# A minibinder against G protein: side-chain changes at the interface

## The starting design

The target is G protein, or possibly one domain of it, and the binder is a 77-residue miniprotein.

Target sequence: MLSLKFNANQVRNYLNKLIKKFQNLNPELHKVGQLMVASTDENFQKEQSPYGEKWEHLAPSTLKYKASRGFIMQILQRQGLLRSSIRYRIEKGRVEVGSPLPYASYLQEGTKKMPKRQFLGVSQRDRREIIAILKGSLR

Starting binder sequence: MKLSAERIDDGKNPGYQLRIQEDGEKDPWYMVYNTPEQLKRAKENMKRLLKYENLSPENVEAIRSAIEEIEELEAEE

In silico complex, binder last:
């Protein structure tokens, strides 16, 4: 399984000391998870990495070996299943976002015969929106 | 496995999510659908699973129930 985990504790610990009370962050962590699933889906839609780098185009006619093309084409055809499999989970102050599909890492990291098609990661925009969500809960 | 659907508010547009509680797991997973096209695709995928996958009777019922919940939520719009 390929997933990213990020942690609200870094912000919460500072802010909890300022106001000296515990708050239930589950609604905010849900918003963070929903944001990251949507951000990941946008990367598939735009065919770009979380950092704005466009995925390399692979025309079938440019593949060097037909047998390798069969495997790569199966991975690309399964990209729609991967996109629809992105999900989030909350585990005690943490949000996990990812996919259970075993071939997710081939797209995310690439192979010797296929350039990476990175879809999972935390962009600068994502970081700003996550911070805004968590700061809003403390108002 | 238990599945339930609910409406969510992302601050811009209403959306939906599917809560997935797997047997033996402490915390559920959530799949998010922010557009009618995404929700339609999710329903089509679930119906395909019912037709072509070898699922337990419990999982078949969970998927059918989730499809009904999604359709009920759509009708409230």
């Amino acid at each position: 399984m390929l997933s990213l985990k990020f942690n609200a504790n870094q912000v919460r610990n500072y802010l909890n000391k300022l106001i000296k009370k515990f708050q239930n962050l589950n609604p905010e962590l849900h918003k963070v998870g929903q944001l990251m699933v949507a951000s990941t889906d946008e990367n598939f839609q735009k065919e770009q990495s979380p950092y704005g780098e466009k995925w390399e185009h692979l025309a079938p006619s440019t593949l060097k070996y037909k047998a390798s093309r069969g495997f790569i084409m199966q991975i690309l055809q399964r990209q729609g299943l991967l996109r629809s499999s992105i999900r989030y989970r909350i585990e005690k102050g943490r949000v996990e976002v990812g996919s259970p599909l075993p071939y997710a890492s081939y797209l995310q990291e690439g192979t010797k015969k296929m350039p990476k098609r990175q879809f999972l990661g935390v962009s600068q925009r994502d970081r700003r929106e996550i911070i805004a969500i968590l700061k809003g809960s403390l108002r | 496995m238990k599945l339930s659907a609910e409406r969510i508010d992302d601050g811009k547009n209403p959306g939906y999510q599917l809560r997935i509680q797997e047997d033996g797991e402490k915390d559920p997973w959530y799949m998010v659908y922010n557009t009618p096209e995404q929700l339609k695709r999710a329903k089509e995928n679930m119906k395909r699973l019912l037709k072509y996958e070898n699922l337990s009777p419990e999982n078949v019922e969970a998927i059918r129930s989730a499809i009904e919940e999604i359709e009920e939520l759509e009708a409230e719009e």

The structures and every effect on binding described here are computed predictions, not measurements.

The binder's third strand lies along a target strand, with backbone hydrogen bonds joining binder Y30 to target Y88. Binder W29 packs against target M1, R87, Y88, R89 and E96, binder Y30 against H30 and Y88, binder M31 against S85, and binder V32 against Q34, V37 and Y88.

From the neighbouring strands, binder I8 rests on target Q34, and binder Q17 hydrogen-bonds to target Q34 and Y88. In a binder loop, E25 forms a salt bridge with target R89, while D27 lies against R89 and near E91. Binder Q38, in the first helix, hydrogen-bonds to target D41.

Each candidate makes one change to the binder and is compared with the incumbent, the best design so far.

## The binder's strands and their loops

With N34Q, computed binding goes up. Binder position 34 sits in the loop after the third strand, where asparagine and glutamine both only graze target A38. Glutamine offers the same amide with longer reach, but the contacts do not explain the gain. This candidate becomes the incumbent.

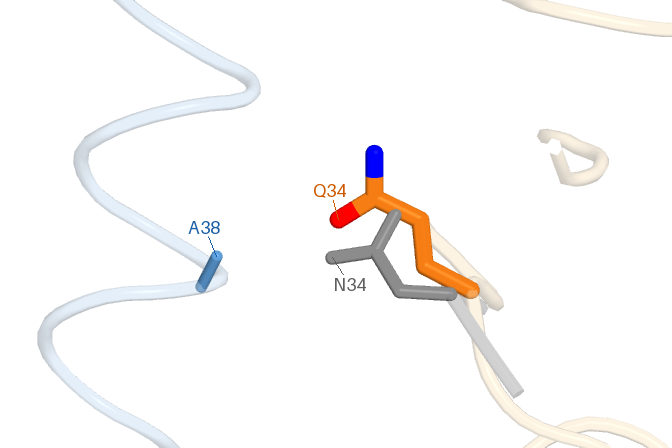
N34Q beside target A38, with the old side chain in gray, the new one in orange and the target's residues in blue. In every panel, a dashed line is a polar contact in that particular model; the text counts only contacts that most of the models share.

Y30V sends computed binding sharply down. The tyrosine on the binder's third strand packs against target H30 and Y88 and pairs its backbone with Y88, whereas the valine variant cannot be placed on the target reliably. Valine suits a strand, so the likelier problem is the missing aromatic surface. Y30 stays.

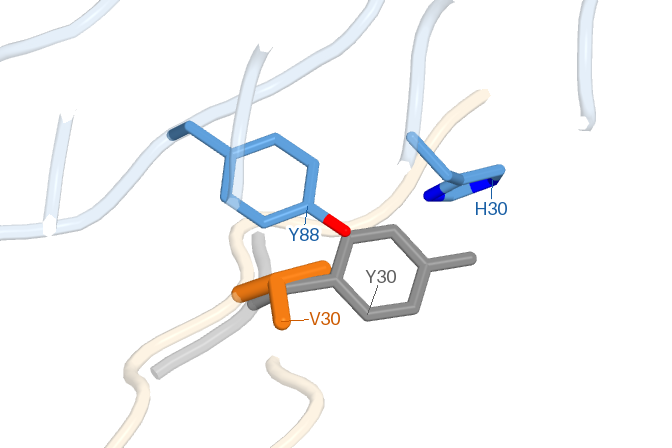
Y30V with target H30 and Y88.

K12R leaves computed binding essentially level. Either side chain in this binder loop only brushes target E129. Exchanging one positive residue for another at the edge of the interface appears to matter little, and the incumbent keeps K12.

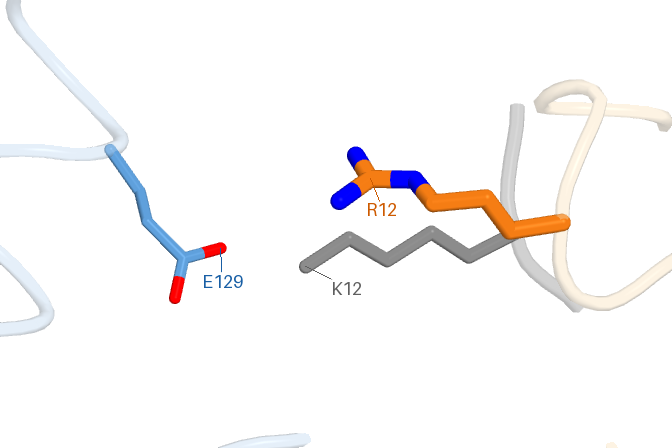
K12R near target E129.

For I8K, computed binding goes down by a large margin. Lysine on the binder's first strand still packs against target Q34, as isoleucine does, but binder Q17 loses its hydrogen bonds to target Q34 and Y88. A new hydrogen bond from binder N45 to target S84 does not compensate. The flexible, charged side chain may unsettle the polar contacts next to it, and I8 is retained.

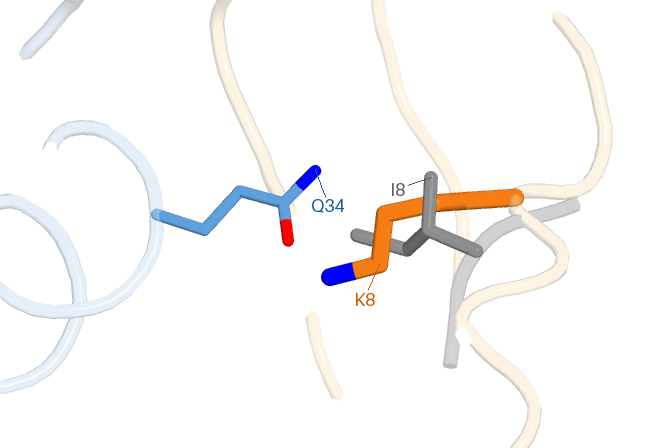
I8K against target Q34.

Q34K lowers computed binding. The binder's glutamine lightly touches target A38, while lysine makes no lasting contact with the target. A neutral amide seems to suit this loop better than a positive charge, so the glutamine remains.

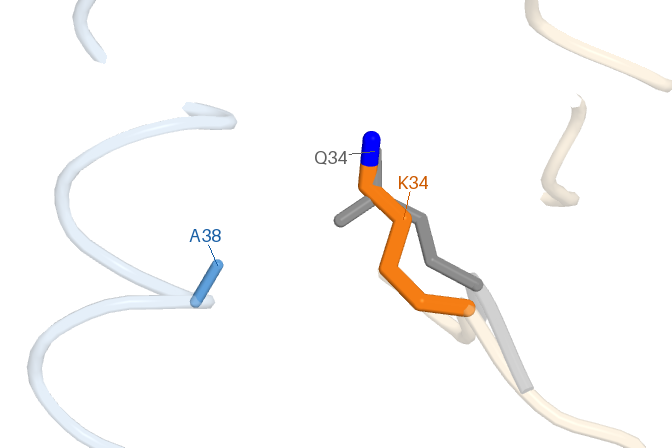
Binder change Q34K near target A38.

Computed binding drops steeply with P28F. This loop proline, just before the binder's third strand, makes only glancing contact with target Y88 and R89, yet with phenylalanine the complex has no dependable pose. Proline restricts the backbone and may hold the strand in position for pairing. It is kept.

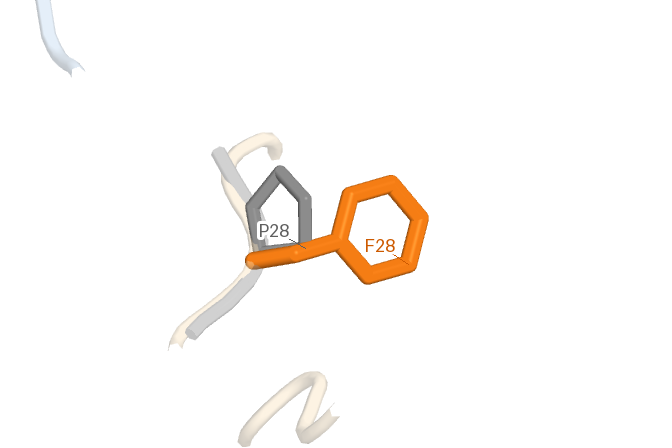
P28F, with no target residue close enough to be drawn.

V32A makes no appreciable difference to computed binding. Valine on the binder's third strand packs against target Q34, V37 and Y88, while alanine only skims Q34 and V37. Binder N45 also gains a hydrogen bond to target S84. Either the valine's packing is dispensable or its loss is offset, and the incumbent keeps V32.

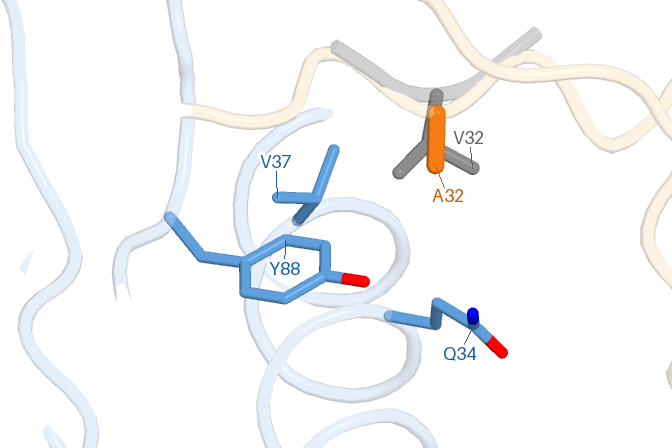
V32A facing target Q34, V37 and Y88.

## The first helix and the central contacts

N45R raises computed binding. In the binder's first helix, arginine makes only marginal contact with target S84, as asparagine does. The visible difference lies elsewhere: binder Q34 now packs against target A38 and hydrogen-bonds to D41. The benefit may therefore be indirect, perhaps from a small adjustment in how the binder sits. The new incumbent carries N34Q+N45R.

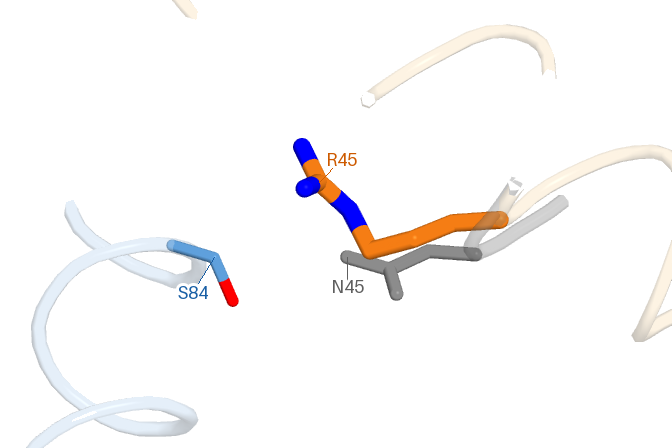
N45R beside target S84.

M31P takes computed binding far down. Methionine on the binder's third strand packs against target S85, whereas proline meets R87 in a different binding pose. Proline lacks a backbone NH and fits poorly within a strand, so it probably distorts the segment that pairs with the target. The candidate is set aside.

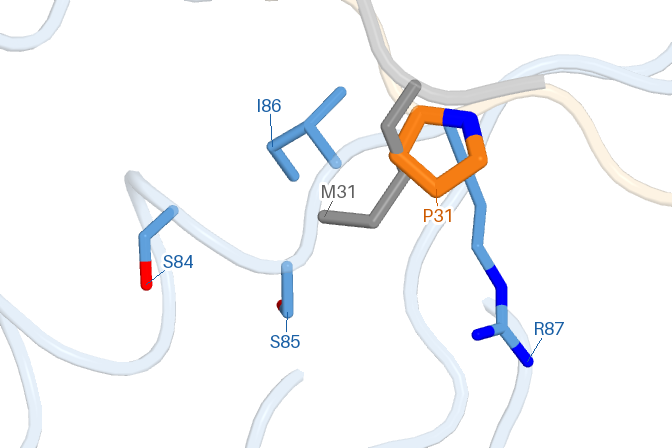
M31P alongside target S84, S85, I86 and R87.

Under Q34R, computed binding goes down. The binder's glutamine packs against target A38 and hydrogen-bonds to D41, but arginine does neither and merely grazes the target's own Q34. Although an acid is nearby, no salt bridge forms. As with lysine, a long positive side chain seems a poorer fit than glutamine, which stays.

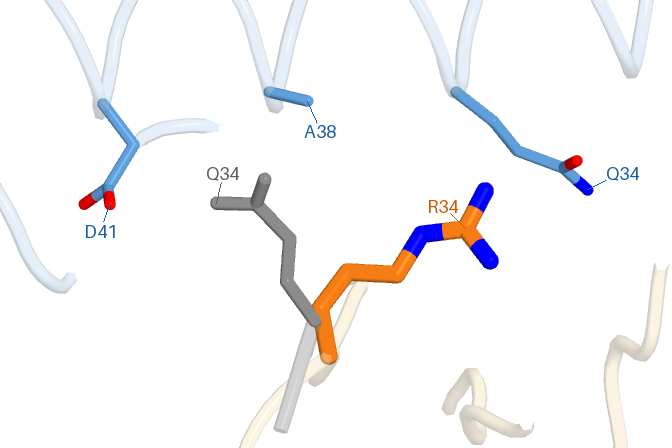
Binder change Q34R with target Q34, A38 and D41.

Q17F brings a large fall in computed binding. On the binder's second strand, phenylalanine packs against target Q34 and Y88 but cannot make the glutamine's hydrogen bonds to them. Binder V32 also loses its packing on target Q34, and binder Q34 its hydrogen bond to target D41. This site appears to need polar pairing that a ring cannot supply, so Q17 is retained.

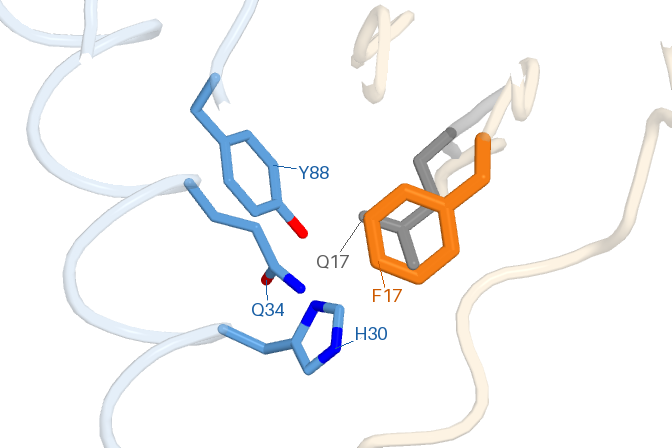
Q17F among target H30, Q34 and Y88.

## The loop facing target R89

D27A reduces computed binding. Alanine in this binder loop still packs against target R89, and it removes a negative charge close to target E91, which might be expected to help. The result suggests that the aspartate's attraction to R89, or its role in shaping the loop, outweighs that repulsion. D27 stays.

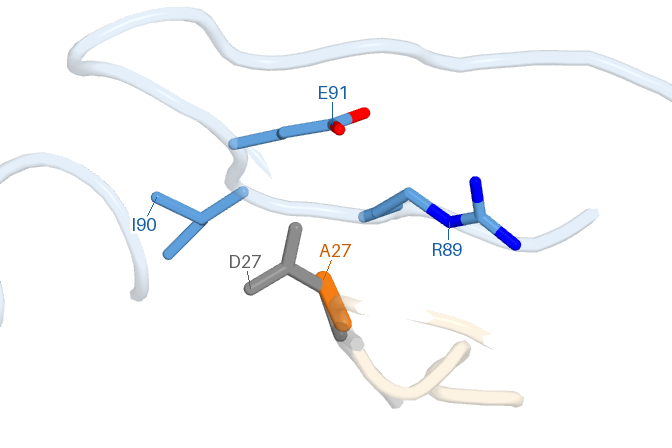
D27A with target R89, I90 and E91.

Computed binding goes down with E25K. The binder's glutamate forms a salt bridge with target R89, while lysine finds no stable partner, and the hydrogen bond from binder Q34 to target D41 disappears too. Reversing the charge plausibly turns attraction to R89 into repulsion. The incumbent keeps its glutamate.

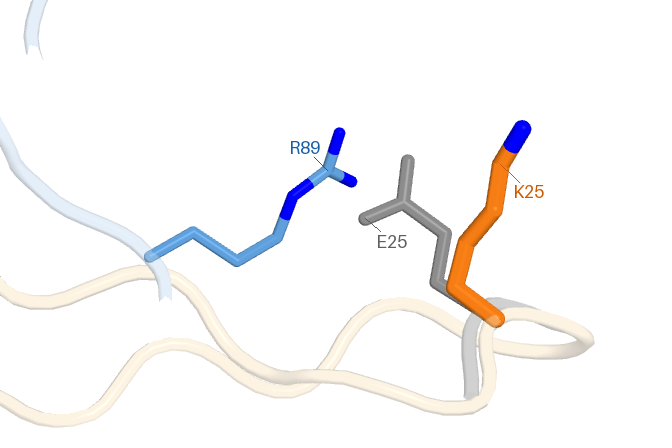
E25K near target R89.

## Contacts along the target's helices

With R45L, computed binding falls a long way. Leucine in the binder's first helix packs against target S84, which arginine only brushes, but binder Q34 loses its hold on target A38 and D41. Binder R41 forms a salt bridge with target D41 while also approaching the like-charged target R83. Together with N45R, this suggests that position 45 matters more for its influence on other contacts than for its own packing. R45 is kept.

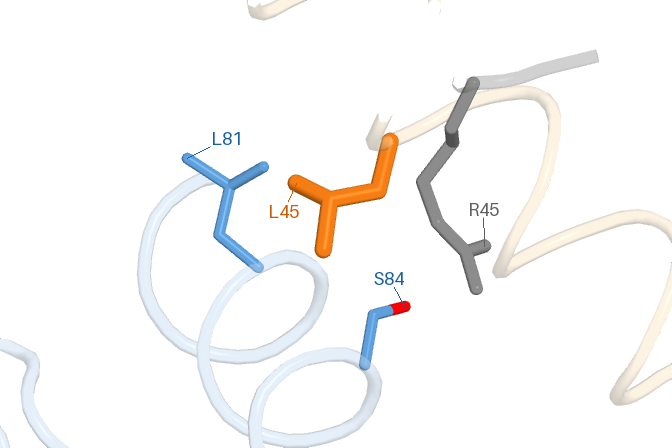
R45L beside target L81 and S84.

Q34V pushes computed binding strongly down. The binder's glutamine reaches target A38 and D41, but the valine variant yields no trustworthy pose. Valine is short, branched and unable to hydrogen-bond through its side chain, and it may also suit the loop's backbone poorly. Glutamine remains, ahead of asparagine, lysine, arginine and valine.

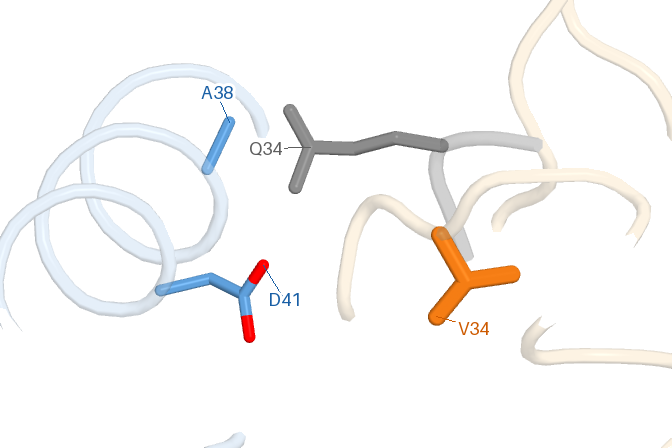
Binder change Q34V laid onto the earlier design's pose, with target A38 and D41.

Computed binding goes up with D10L. The aspartate in this binder loop has no persistent target contact, and leucine just touches target Q34. Replacing a charge with a little nonpolar surface may make this edge easier to bury, although so light a contact does not fully explain the gain. The incumbent now carries D10L+N34Q+N45R.

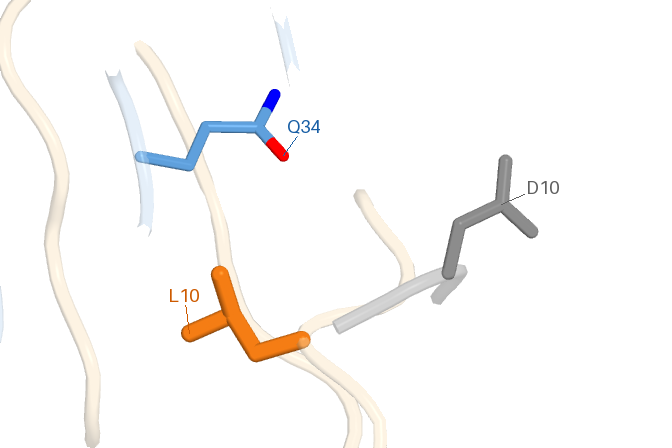
D10L near target Q34, with the old binder laid onto the new pose.

V32R lowers computed binding. Where the binder's valine packs against target Q34, V37 and Y88, arginine packs against H30, Q34 and Y88 and hydrogen-bonds to Q34 and Y88. The pose shifts, bringing binder E22 into a salt bridge with target R87 and binder L49 against target L81. However, binder I8 leaves target Q34, and binder Q17 loses its hydrogen bonds. Arginine appears to take over the partners of Q17 at a net cost, and V32 stays.

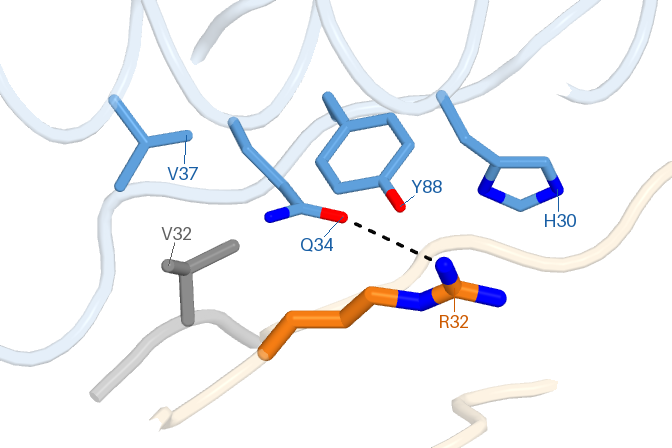
V32R with target H30, Q34, V37 and Y88.

V32E drives computed binding down heavily. Valine's packing on target Q34, V37 and Y88 gives way to a complex with no reliable pose. Burying a carboxylate beside V37 and Y88 is probably costly. With alanine tolerated and arginine disfavored, the site seems to suit a small nonpolar residue, and the incumbent is unchanged.

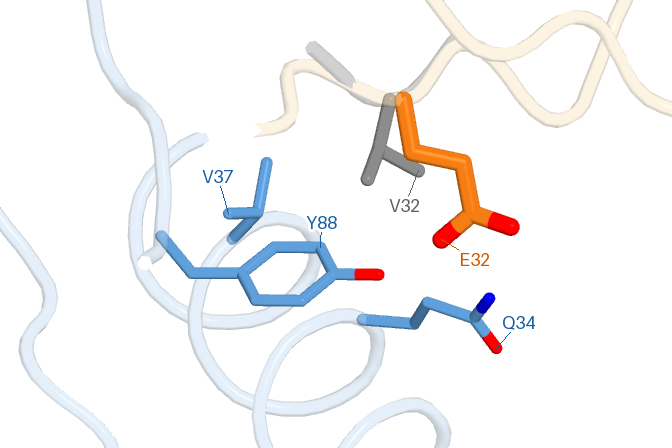
V32E facing target Q34, V37 and Y88.

## The final design

The best design carries D10L+N34Q+N45R. Its computed binding is far above that of the starting design, and its interface is predicted with confidence.

Final binder sequence: MKLSAERIDLGKNPGYQLRIQEDGEKDPWYMVYQTPEQLKRAKERMKRLLKYENLSPENVEAIRSAIEEIEELEAEE

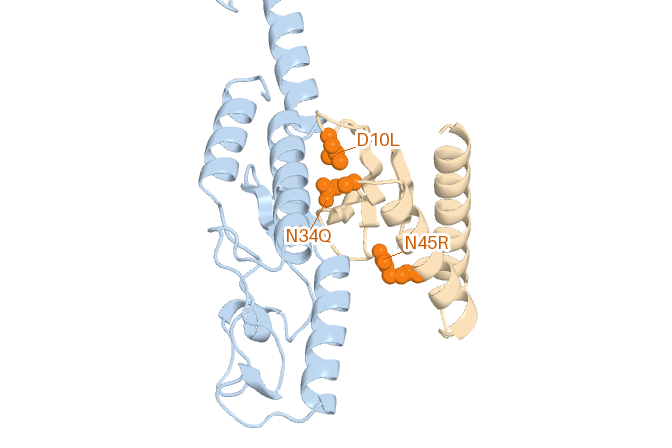
The whole final complex, with the target in pale blue, the binder in pale orange and the side chains that differ from the start as orange spheres.

## What the target favors

The predictions favor a binder strand paired with the target at Y88, with aromatic Y30 packed against target H30 and Y88 and an undistorted backbone at M31. Binder W29 covers target R87, Y88, R89 and E96, and binder Q38 hydrogen-bonds to target D41, though neither is varied here.

Around target Q34, they favor nonpolar I8, hydrogen-bonding Q17 and a small nonpolar residue at binder position 32. Target R89 is best matched by the binder's acidic E25 and D27, with P28 retained nearby. The predicted gains come from the rim of the interface: leucine at binder position 10, glutamine at 34 reaching target A38 and D41, and arginine at 45, which seems to act indirectly.

The changes to avoid in the binder, by these predictions, are a charge at 32, lysine at 8, a positive residue or valine at 34, and leucine at 45. The same holds for losing the ring at 30, the amide at 17, the proline at 28 or the acid at 25 or 27, and for putting proline into the pairing strand. New contacts that displace the existing hydrogen bonds tend to lower computed binding.